# Mutating a minibinder against a helix-turn-helix domain-containing protein

The target was a helix-turn-helix domain-containing protein, possibly just one domain of it.

Target sequence: MNLRDYLKEKHITQLQFGKLTGLSQVHVSRVLGGYERFSPEKALRVAEVTNFEVTPHELRPDIYPNPTDGLPVGFKANTPNASELIHENQA

Starting binder sequence: LKAIKDAFYEASFRIQDRFNSPLAKQATEVYEERKKGLSSAGAKEALSEQVDAEGDAIAEPFWAVDDKIESRFEAEMKKLEKLLGGSSNN

In silico complex, binder last:
Amino acid sequence: MNLRDYLKEKHITQLQFGKLTGLSQVHVSRVLGGYERFSPEKALRVAEVTNFEVTPHELRPDIYPNPTDGLPVGFKANTPNASELIHENQA
Amino acid sequence: LKAIKDAFYEASFRIQDRFNSPLAKQATEVYEERKKGLSSAGAKEALSEQVDAEGDAIAEPFWAVDDKIESRFEAEMKKLEKLLGGSSNN
């Protein structure tokens, strides 16, 4: 799912998300507004904080071109599609 | 009670978006103006982080208001849940 929908579904404000990720709230707002993009490291950090419900691929498809890029080995999502995205295709 | 919470948070996100979108635009405009004298990627990145921090400091009082509103709403919802959930002693 995209980051904006994730925050809405979980009732997490952009400020709270900045604190959870260690990022400036303004930086989060700039990225969500389309004025900026997360660096590769920040994209991984954001994905990790969301428990990979938002993937590195979704945040930076130019850097993580495969849907499973940046996911932990053996990752199992709560959906069959996310489970398909994991290790079995990467190995 | 779920429908009431969903309506509150949808309205809250619309309000936050109306504040956060202009803030993000203004911060980007400040960054773009200040970076005109810089040529290195490292200097531009440092400037971007500085602009982000300045924006955070300016906007923090507005975010604190939003936090208070949310806390008040959750407190009132908790009272309603107790009243409707039948957890009261008799």

All structures here were modelled, and every effect on binding was predicted from them rather than measured.

## Alanine 24 to serine

The first design changed alanine 24 to serine in the binder's first helix, where Ala24 nestled against the target's Ser29, Arg30 and Tyr35. The mutation was predicted to be damaging. No reliable bound arrangement emerged, so the reason is a guess: the added hydroxyl may have been poorly accommodated in a snug spot suited to a methyl group.

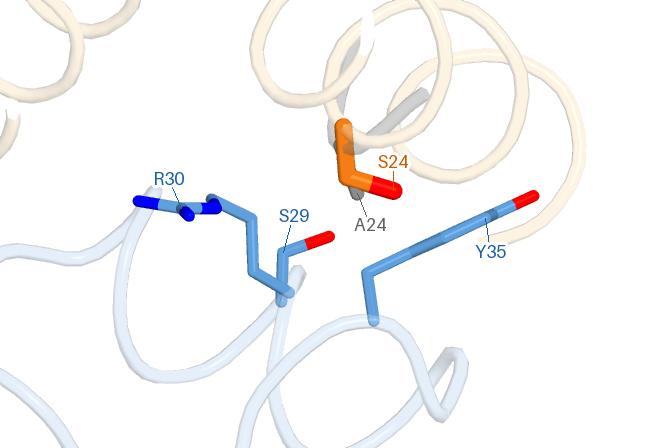
Alanine 24 to serine, with the old side chain in gray, the new one in orange and the target's Ser29, Arg30 and Tyr35 in blue. The close-ups each come from a single predicted structure, whose polar contacts are dashed; a bond that most other predictions lack is treated as absent in the text.

## Tyrosine 9 to alanine, phenylalanine 13 to valine and leucine 23 to serine

These mutations shrank side chains along the first helix. Tyr9 had touched the target's His11, Phe13 its Leu7, Lys8, His11 and Ile12, and Leu23 its Val26. The combination was predicted to be damaging relative to the starting design, and the binder could not be placed with confidence. Lost nonpolar surface was a plausible cause, though no single mutation could be blamed.

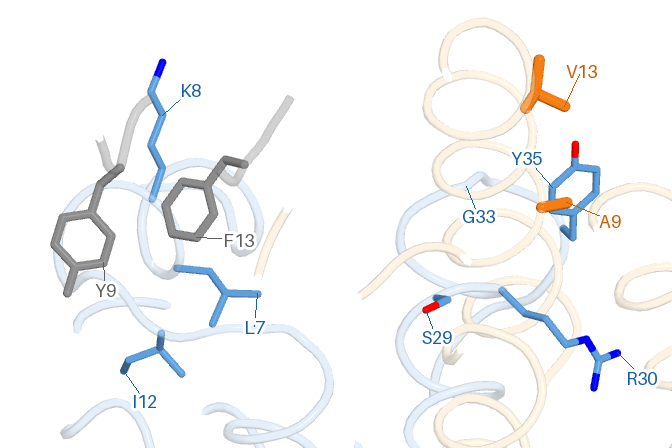
Phenylalanine 13 to valine and tyrosine 9 to alanine, overlaid on the earlier design's pose, with target residues including Leu7, Lys8 and Ile12.

## Leucine 23 to tyrosine, aspartate 56 to arginine and aspartate 67 to glycine

The binder's Leu23 rested on target Val26. In its second helix, Asp56 hydrogen-bonded to the target's Ser24 and the backbone of Gln25 and Val26, while Asp67 grazed target Leu15.

Modelling rated this set as damaging and gave no dependable complex. Arginine seems a poor substitute for a short hydrogen-bond acceptor, but the bulkier tyrosine or helix-weakening glycine could also have contributed.

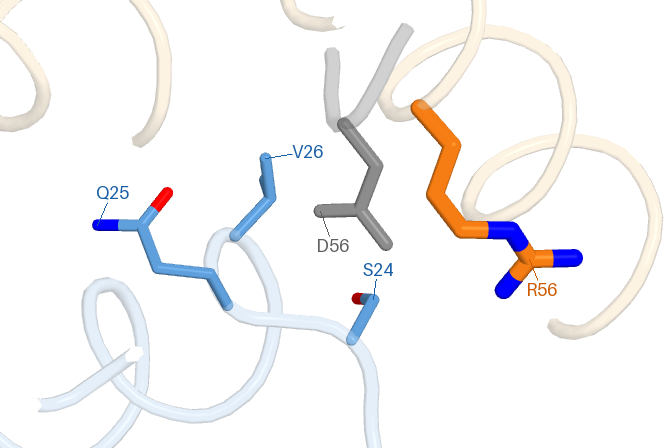
Aspartate 56 to arginine, beside the target's Ser24, Gln25 and Val26.

## Aspartate 52 to glutamine

Asp52, in the binder's second helix, formed a salt bridge with target Arg30. It also lay against the target's Val26 and His27, hydrogen-bonded to His27 and made a backbone hydrogen bond to Ser24.

Glutamine was predicted to be damaging, leaving the starting design as the current lead. Its contacts were uncertain, but the longer side chain may have overshot these closely spaced partners.

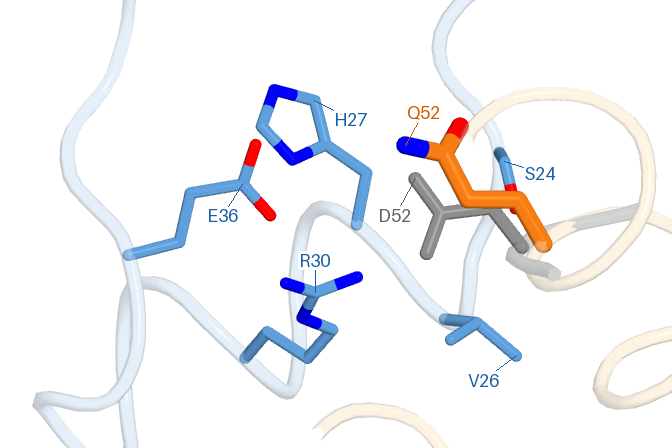
Aspartate 52 to glutamine, among the target's Ser24, Val26, His27, Arg30 and Glu36.

## Aspartate 66 to methionine

Further along the second helix, Asp66 had no lasting contact with the target. Replacing it with methionine was predicted to be advantageous, and this design became the current lead.

Met66 did not engage the target either. Elsewhere, binder Glu10 gained a salt bridge to target Lys8, while binder Phe13 lost its packing against the target's Leu7, His11 and Ile12. These shifts did not clearly explain the gain. Methionine favors helices more than aspartate does, so it may have steadied the binder itself.

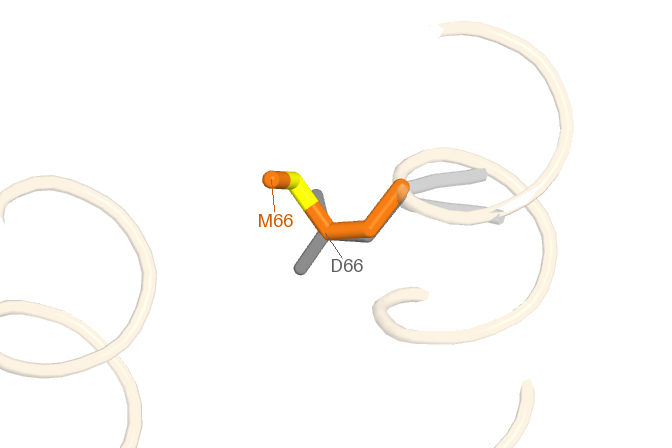
Aspartate 66 to methionine, with no target residue near enough to show.

## Lysine 44 to leucine, aspartate 52 to asparagine and tryptophan 63 to tyrosine

In the current lead's second helix, Lys44 had no regular target partner. Asp52 touched the target's Ser24, hydrogen-bonded to His27 and paired with Arg30. Trp63 covered the target's Thr13, Gln14, Leu15 and Gln25, hydrogen-bonding to the last. Together the mutations were predicted to be advantageous, and all were carried forward.

Asn52 sat against the target's Val26 and His27 and hydrogen-bonded to Arg30 and Glu36. Tyr63 retained the contacts with target Leu15 and Gln25, and Leu44 stayed out of the interface. Among other shifts, binder Ser48 gained a hydrogen bond to target Glu36, and the binder's Glu10 lost its salt bridge. An amide can both donate and accept hydrogen bonds, which may suit neighboring positive and negative partners, but this design did not isolate that effect.

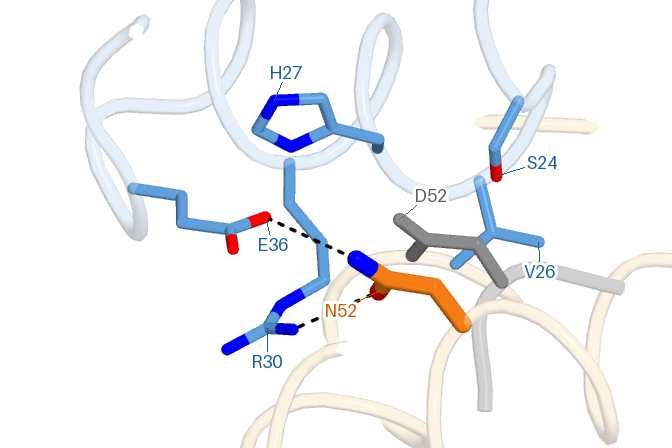
Aspartate 52 to asparagine, with the target's Ser24, Val26, His27, Arg30 and Glu36.

## Methionine 77 to isoleucine

Met77, late in the binder's second helix, made no sustained target contact. Isoleucine was predicted to be tolerated, with essentially no change, and was not kept. It also stayed clear of the target, which probably explains why this hydrophobic swap mattered little.

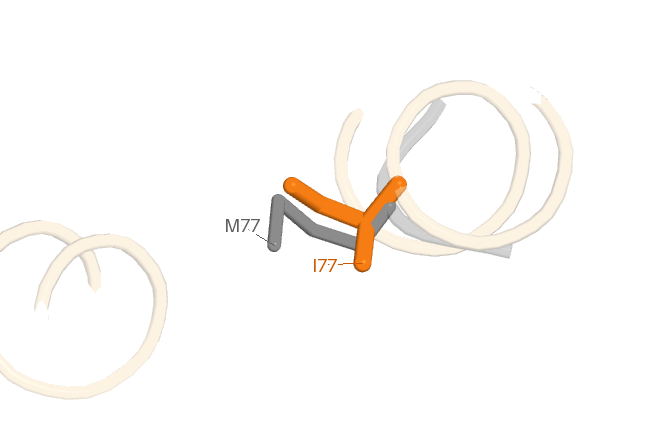
Methionine 77 to isoleucine, with no target residue close enough to draw.

## Aspartate 6 to glutamate, asparagine 52 to serine and glutamate 70 to lysine

In the current lead, Asp6 touched target His11, Asn52 linked target Arg30 and Glu36, and Glu70 hydrogen-bonded to target Thr13. The predicted effect of changing all three was damaging.

Ser52 still met the target's Val26 and His27 and made a backbone hydrogen bond to Ser24, but the bonds to Arg30 and Glu36 disappeared. Glu6 had no steady partner, Lys70 only brushed target Gln16, and binder Asp67 lost a salt bridge to target Lys19. Any of these losses could have mattered.

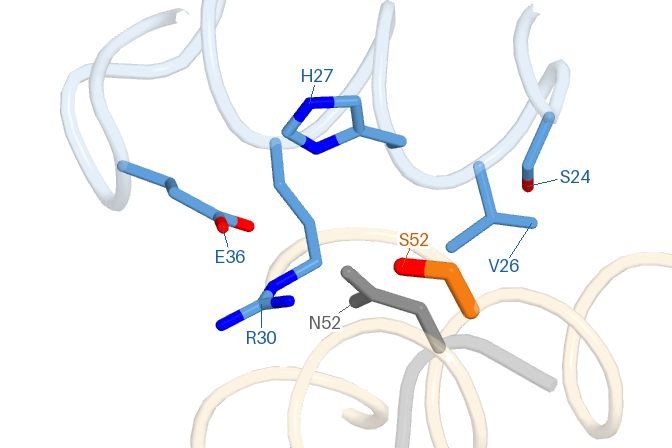
Asparagine 52 to serine, near the target's Ser24, Val26, His27, Arg30 and Glu36.

## Asparagine 52 to methionine

This design changed only the binder's Asn52, which lay against the target's Val26 and His27 and bonded to Arg30 and Glu36. Methionine was predicted to be severely damaging. No trustworthy complex resulted, perhaps because a long, nonpolar side chain crowded the site without replacing the amide's hydrogen bonds.

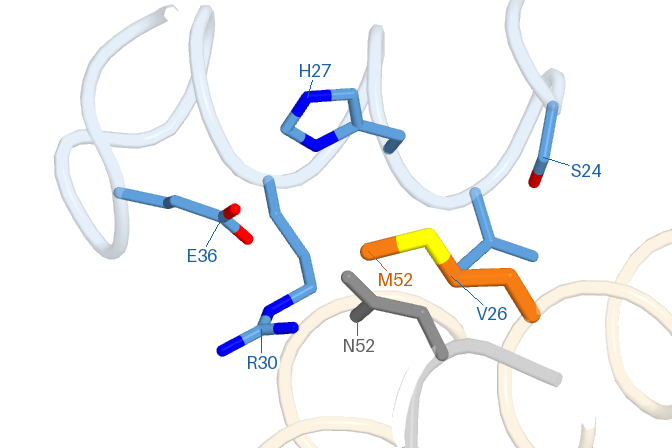
Asparagine 52 to methionine, alongside the target's Ser24, Val26, His27, Arg30 and Glu36.

## Aspartate 56 to asparagine

The binder's Asp56 hydrogen-bonded to the target's Ser24 and the backbone of Gln25 and Val26. Swapping it for asparagine came out as strongly damaging in the prediction, and the binding arrangement was unresolved.

These target residues sit at the start of a helix, where exposed backbone NH groups typically welcome a negative charge. Asparagine has nearly the same shape as aspartate, but loses the charge and trades an acceptor for a donor, which probably spoiled this helix cap.

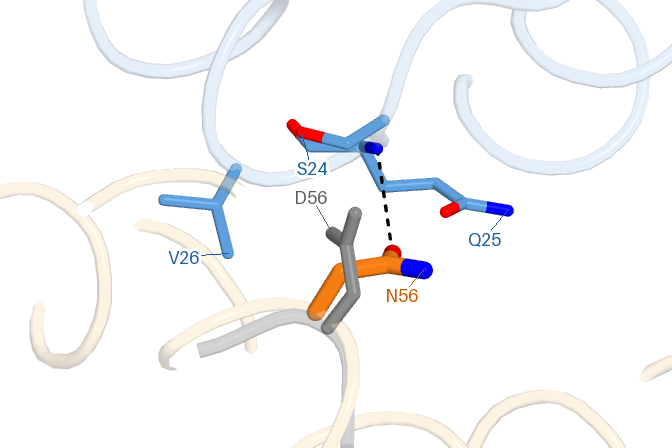
Aspartate 56 to asparagine, next to the target's Ser24, Gln25 and Val26.

## Tyrosine 9 to serine

Tyr9, in the binder's first helix, leaned on target His11. Serine was predicted to be tolerated, leaving the design about level with the current lead, which was retained. Ser9 still touched His11, suggesting that the aromatic ring added little there.

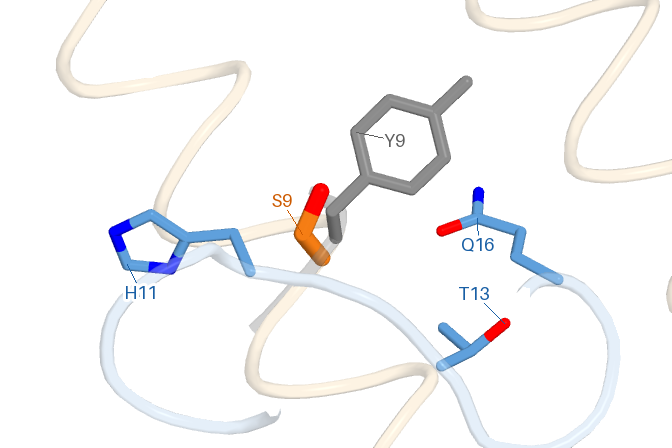
Tyrosine 9 to serine, with the target's His11, Thr13 and Gln16.

## Asparagine 52 to serine

Here serine alone replaced the binder's Asn52, the hydrogen-bond partner of target Arg30 and Glu36. By itself, the mutation was predicted to be damaging. Ser52 preserved the packing against target Val26 and His27 but not those hydrogen bonds, probably because it was too short. This mutation could therefore account for at least part of the loss in the earlier combination containing it.

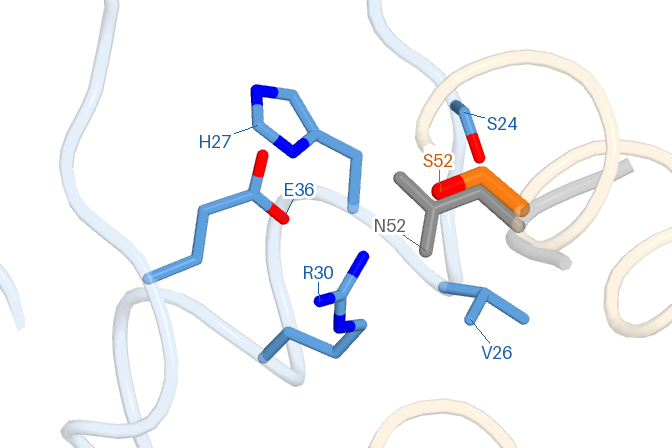
Asparagine 52 to serine, shown with the target's Ser24, Val26, His27, Arg30 and Glu36.

## Glutamine 16 to isoleucine

The binder's Gln16, in the first helix, touched target Thr13 and hydrogen-bonded to the backbone of target Leu15. Modelling classed isoleucine as damaging.

Ile16 settled against the target's Gln14 and Leu15, but its side chain could not hydrogen-bond. Although some contacts formed elsewhere, binder Asp17 lost its salt bridge to target Arg4, and binder Asn20 its hydrogen bond to target Gln14. The branched side chain may have disturbed this polar network.

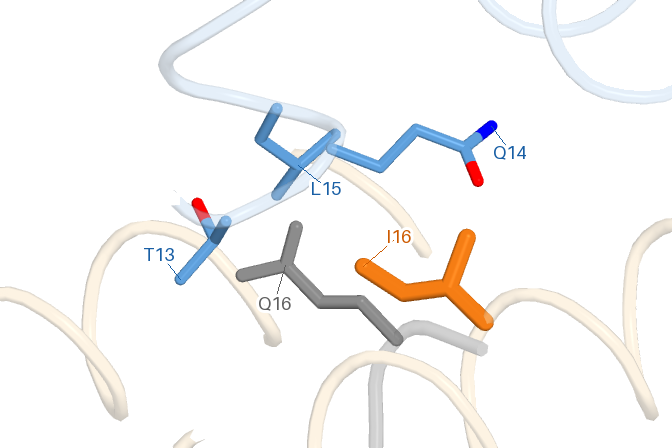
Glutamine 16 to isoleucine, beside the target's Thr13, Gln14 and Leu15.

## Proline 22 to alanine

Pro22 sat within the binder's first helix without consistently touching the target. Alanine was predicted to be highly advantageous, making this design the current lead.

Ala22 had no steady target contact either. Binder Phe13 shifted from the target's Leu7 onto His11, Ile12 and Thr13, while binder Asp6 and Tyr9 left His11. Proline lacks the backbone NH needed for regular helical hydrogen bonding, so removing it may have let the helix present its binding face better.

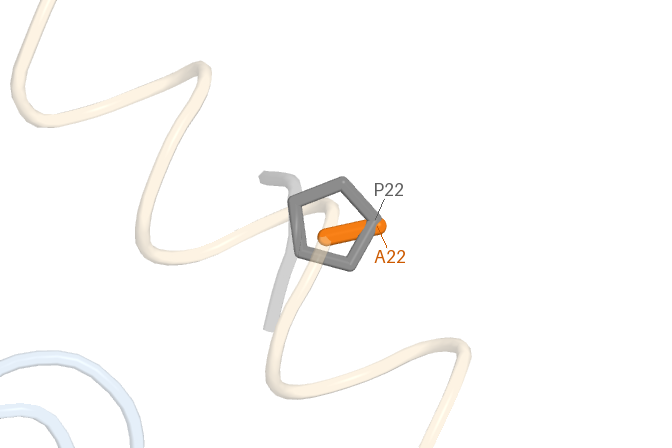
Proline 22 to alanine, with no target residue within drawing range.

## Alanine 24 to tyrosine, lysine 25 to isoleucine and asparagine 52 to valine

The binder's Ala24 fitted against target Ser29, Arg30 and Tyr35, its Lys25 lay on Tyr35, and its Asn52 bonded to target Arg30 and Glu36. This combination was predicted to be very damaging and yielded no convincing placement. Tyrosine may have been too large, and valine could not supply the amide's hydrogen bonds, but the individual effects could not be separated.

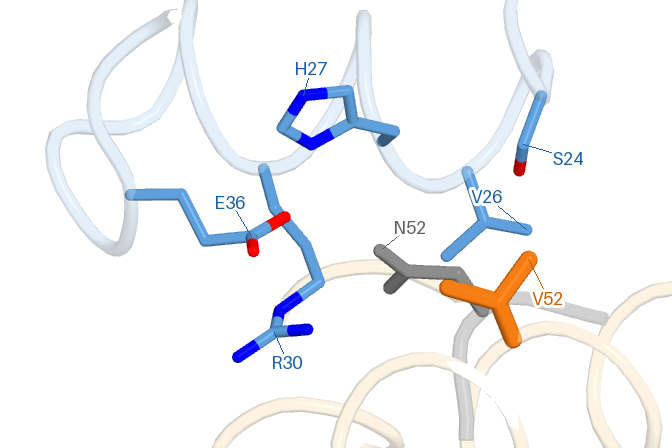
Asparagine 52 to valine, superimposed on the earlier design's pose, with the target's Ser24, Val26, His27, Arg30 and Glu36.

## Phenylalanine 13 to tryptophan, threonine 28 to histidine and tyrosine 63 to glutamate

In the current lead, Phe13 covered the target's Lys8, His11, Ile12 and Thr13. Thr28 bonded to target Arg30 and touched Tyr35, while Tyr63 rested on target Leu15 and Gln25, hydrogen-bonding to the latter. Taken together, the mutations were predicted to be damaging.

Trp13 remained well engaged, even bonding to the backbone of target Ile12. However, His28 kept only target Tyr35 and Glu63 only target Leu15. Their lost hydrogen bonds may have outweighed anything the tryptophan offered.

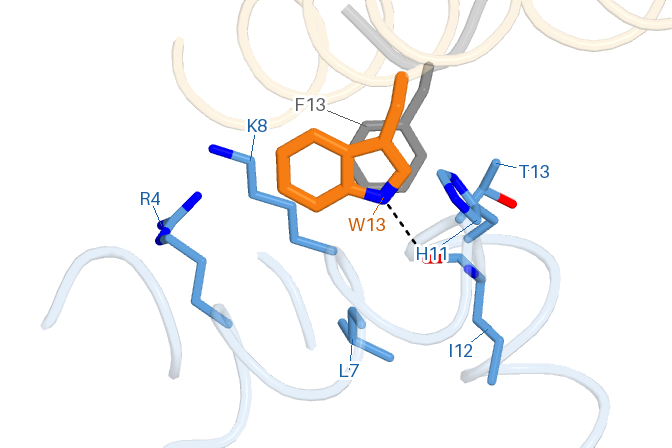
Phenylalanine 13 to tryptophan, among the target's Arg4, Leu7, Lys8, His11, Ile12 and Thr13.

## Alanine 59 to aspartate

Ala59, in the binder's second helix, only skimmed target Gln25. Aspartate there was predicted to be severely damaging. Asp59 made just glancing contact with target Gln25 and Val26, which did not explain so large an effect. One possibility is that an extra carboxylate, a turn away from binder Asp56, upset that residue's hydrogen bonds.

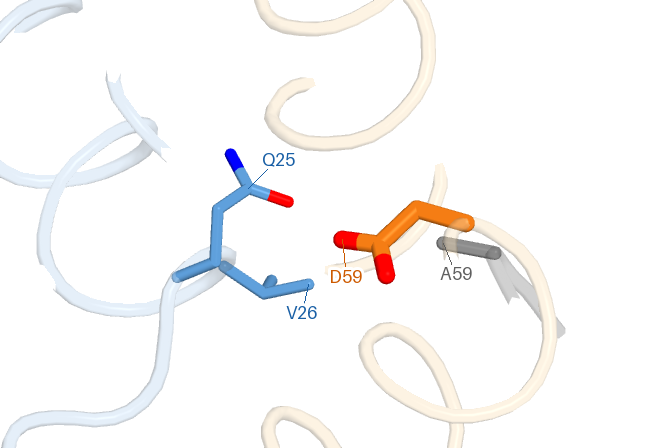
Alanine 59 to aspartate, near the target's Gln25 and Val26.

## Lysine 25 to methionine

The binder's Lys25, in the first helix, lay along target Tyr35. Methionine was predicted to be tolerated, with no real difference, so the current lead stood. Met25 made the same contact, suggesting that the aliphatic chain mattered more than the charge.

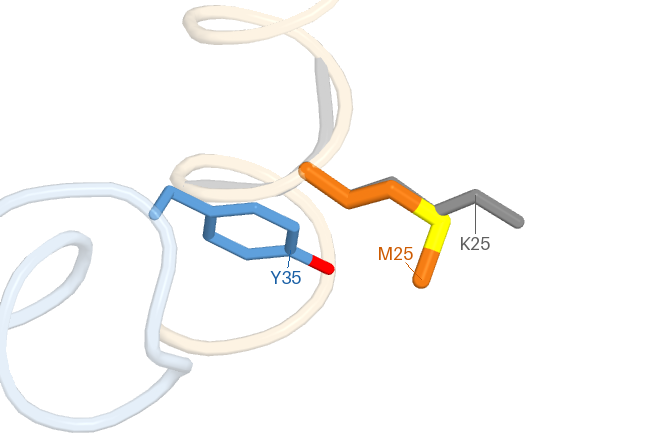
Lysine 25 to methionine, with the target's Tyr35.

## What this target wants from a binder

Best design overall: LKAIKDAFYEASFRIQDRFNSALAKQATEVYEERKKGLSSAGALEALSEQVNAEGDAIAEPFYAVMDKIESRFEAEMKKLEKLLGGSSNN

This design carried proline 22 to alanine, lysine 44 to leucine, aspartate 52 to asparagine, tryptophan 63 to tyrosine and aspartate 66 to methionine. Together they were predicted to be highly advantageous over the start, and the interface was modelled with confidence.

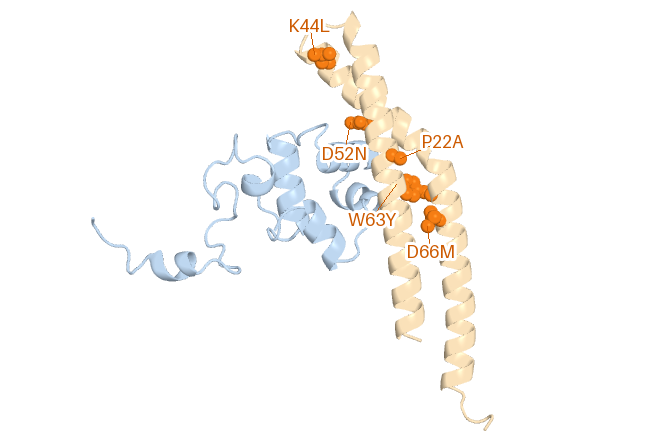
The final complex, with the target in pale blue, the binder in pale orange and the side chains that differ from the start as orange spheres.

The predictions favor a precisely fitted polar center on the binder. Aspartate at 56 suits the target's Ser24 and the backbone of Gln25 and Val26, where even asparagine fared badly. Asparagine at 52 reaches target Arg30 and Glu36, supported by binder Ser48 and, at Arg30, Thr28.

Around that center, the favored design has aromatic Phe13 on the target's Lys8 and His11 to Thr13, nonpolar Leu23 on target Val26, small Ala24 by target Tyr35, and Tyr63 on target Leu15 and Gln25. Its acidic Asp17 pairs with target Arg4. Of these, only position 24 was tested alone. Binder positions 9, 25 and 77 each tolerated a substitution.

The predictions also favor helix-friendly residues at binder positions 22 and 66, although neither steadily touched the target. They argue against proline at 22, serine at 24, isoleucine at 16, aspartate at 59, a shorter or longer side chain at 52, and removing the charge at 56.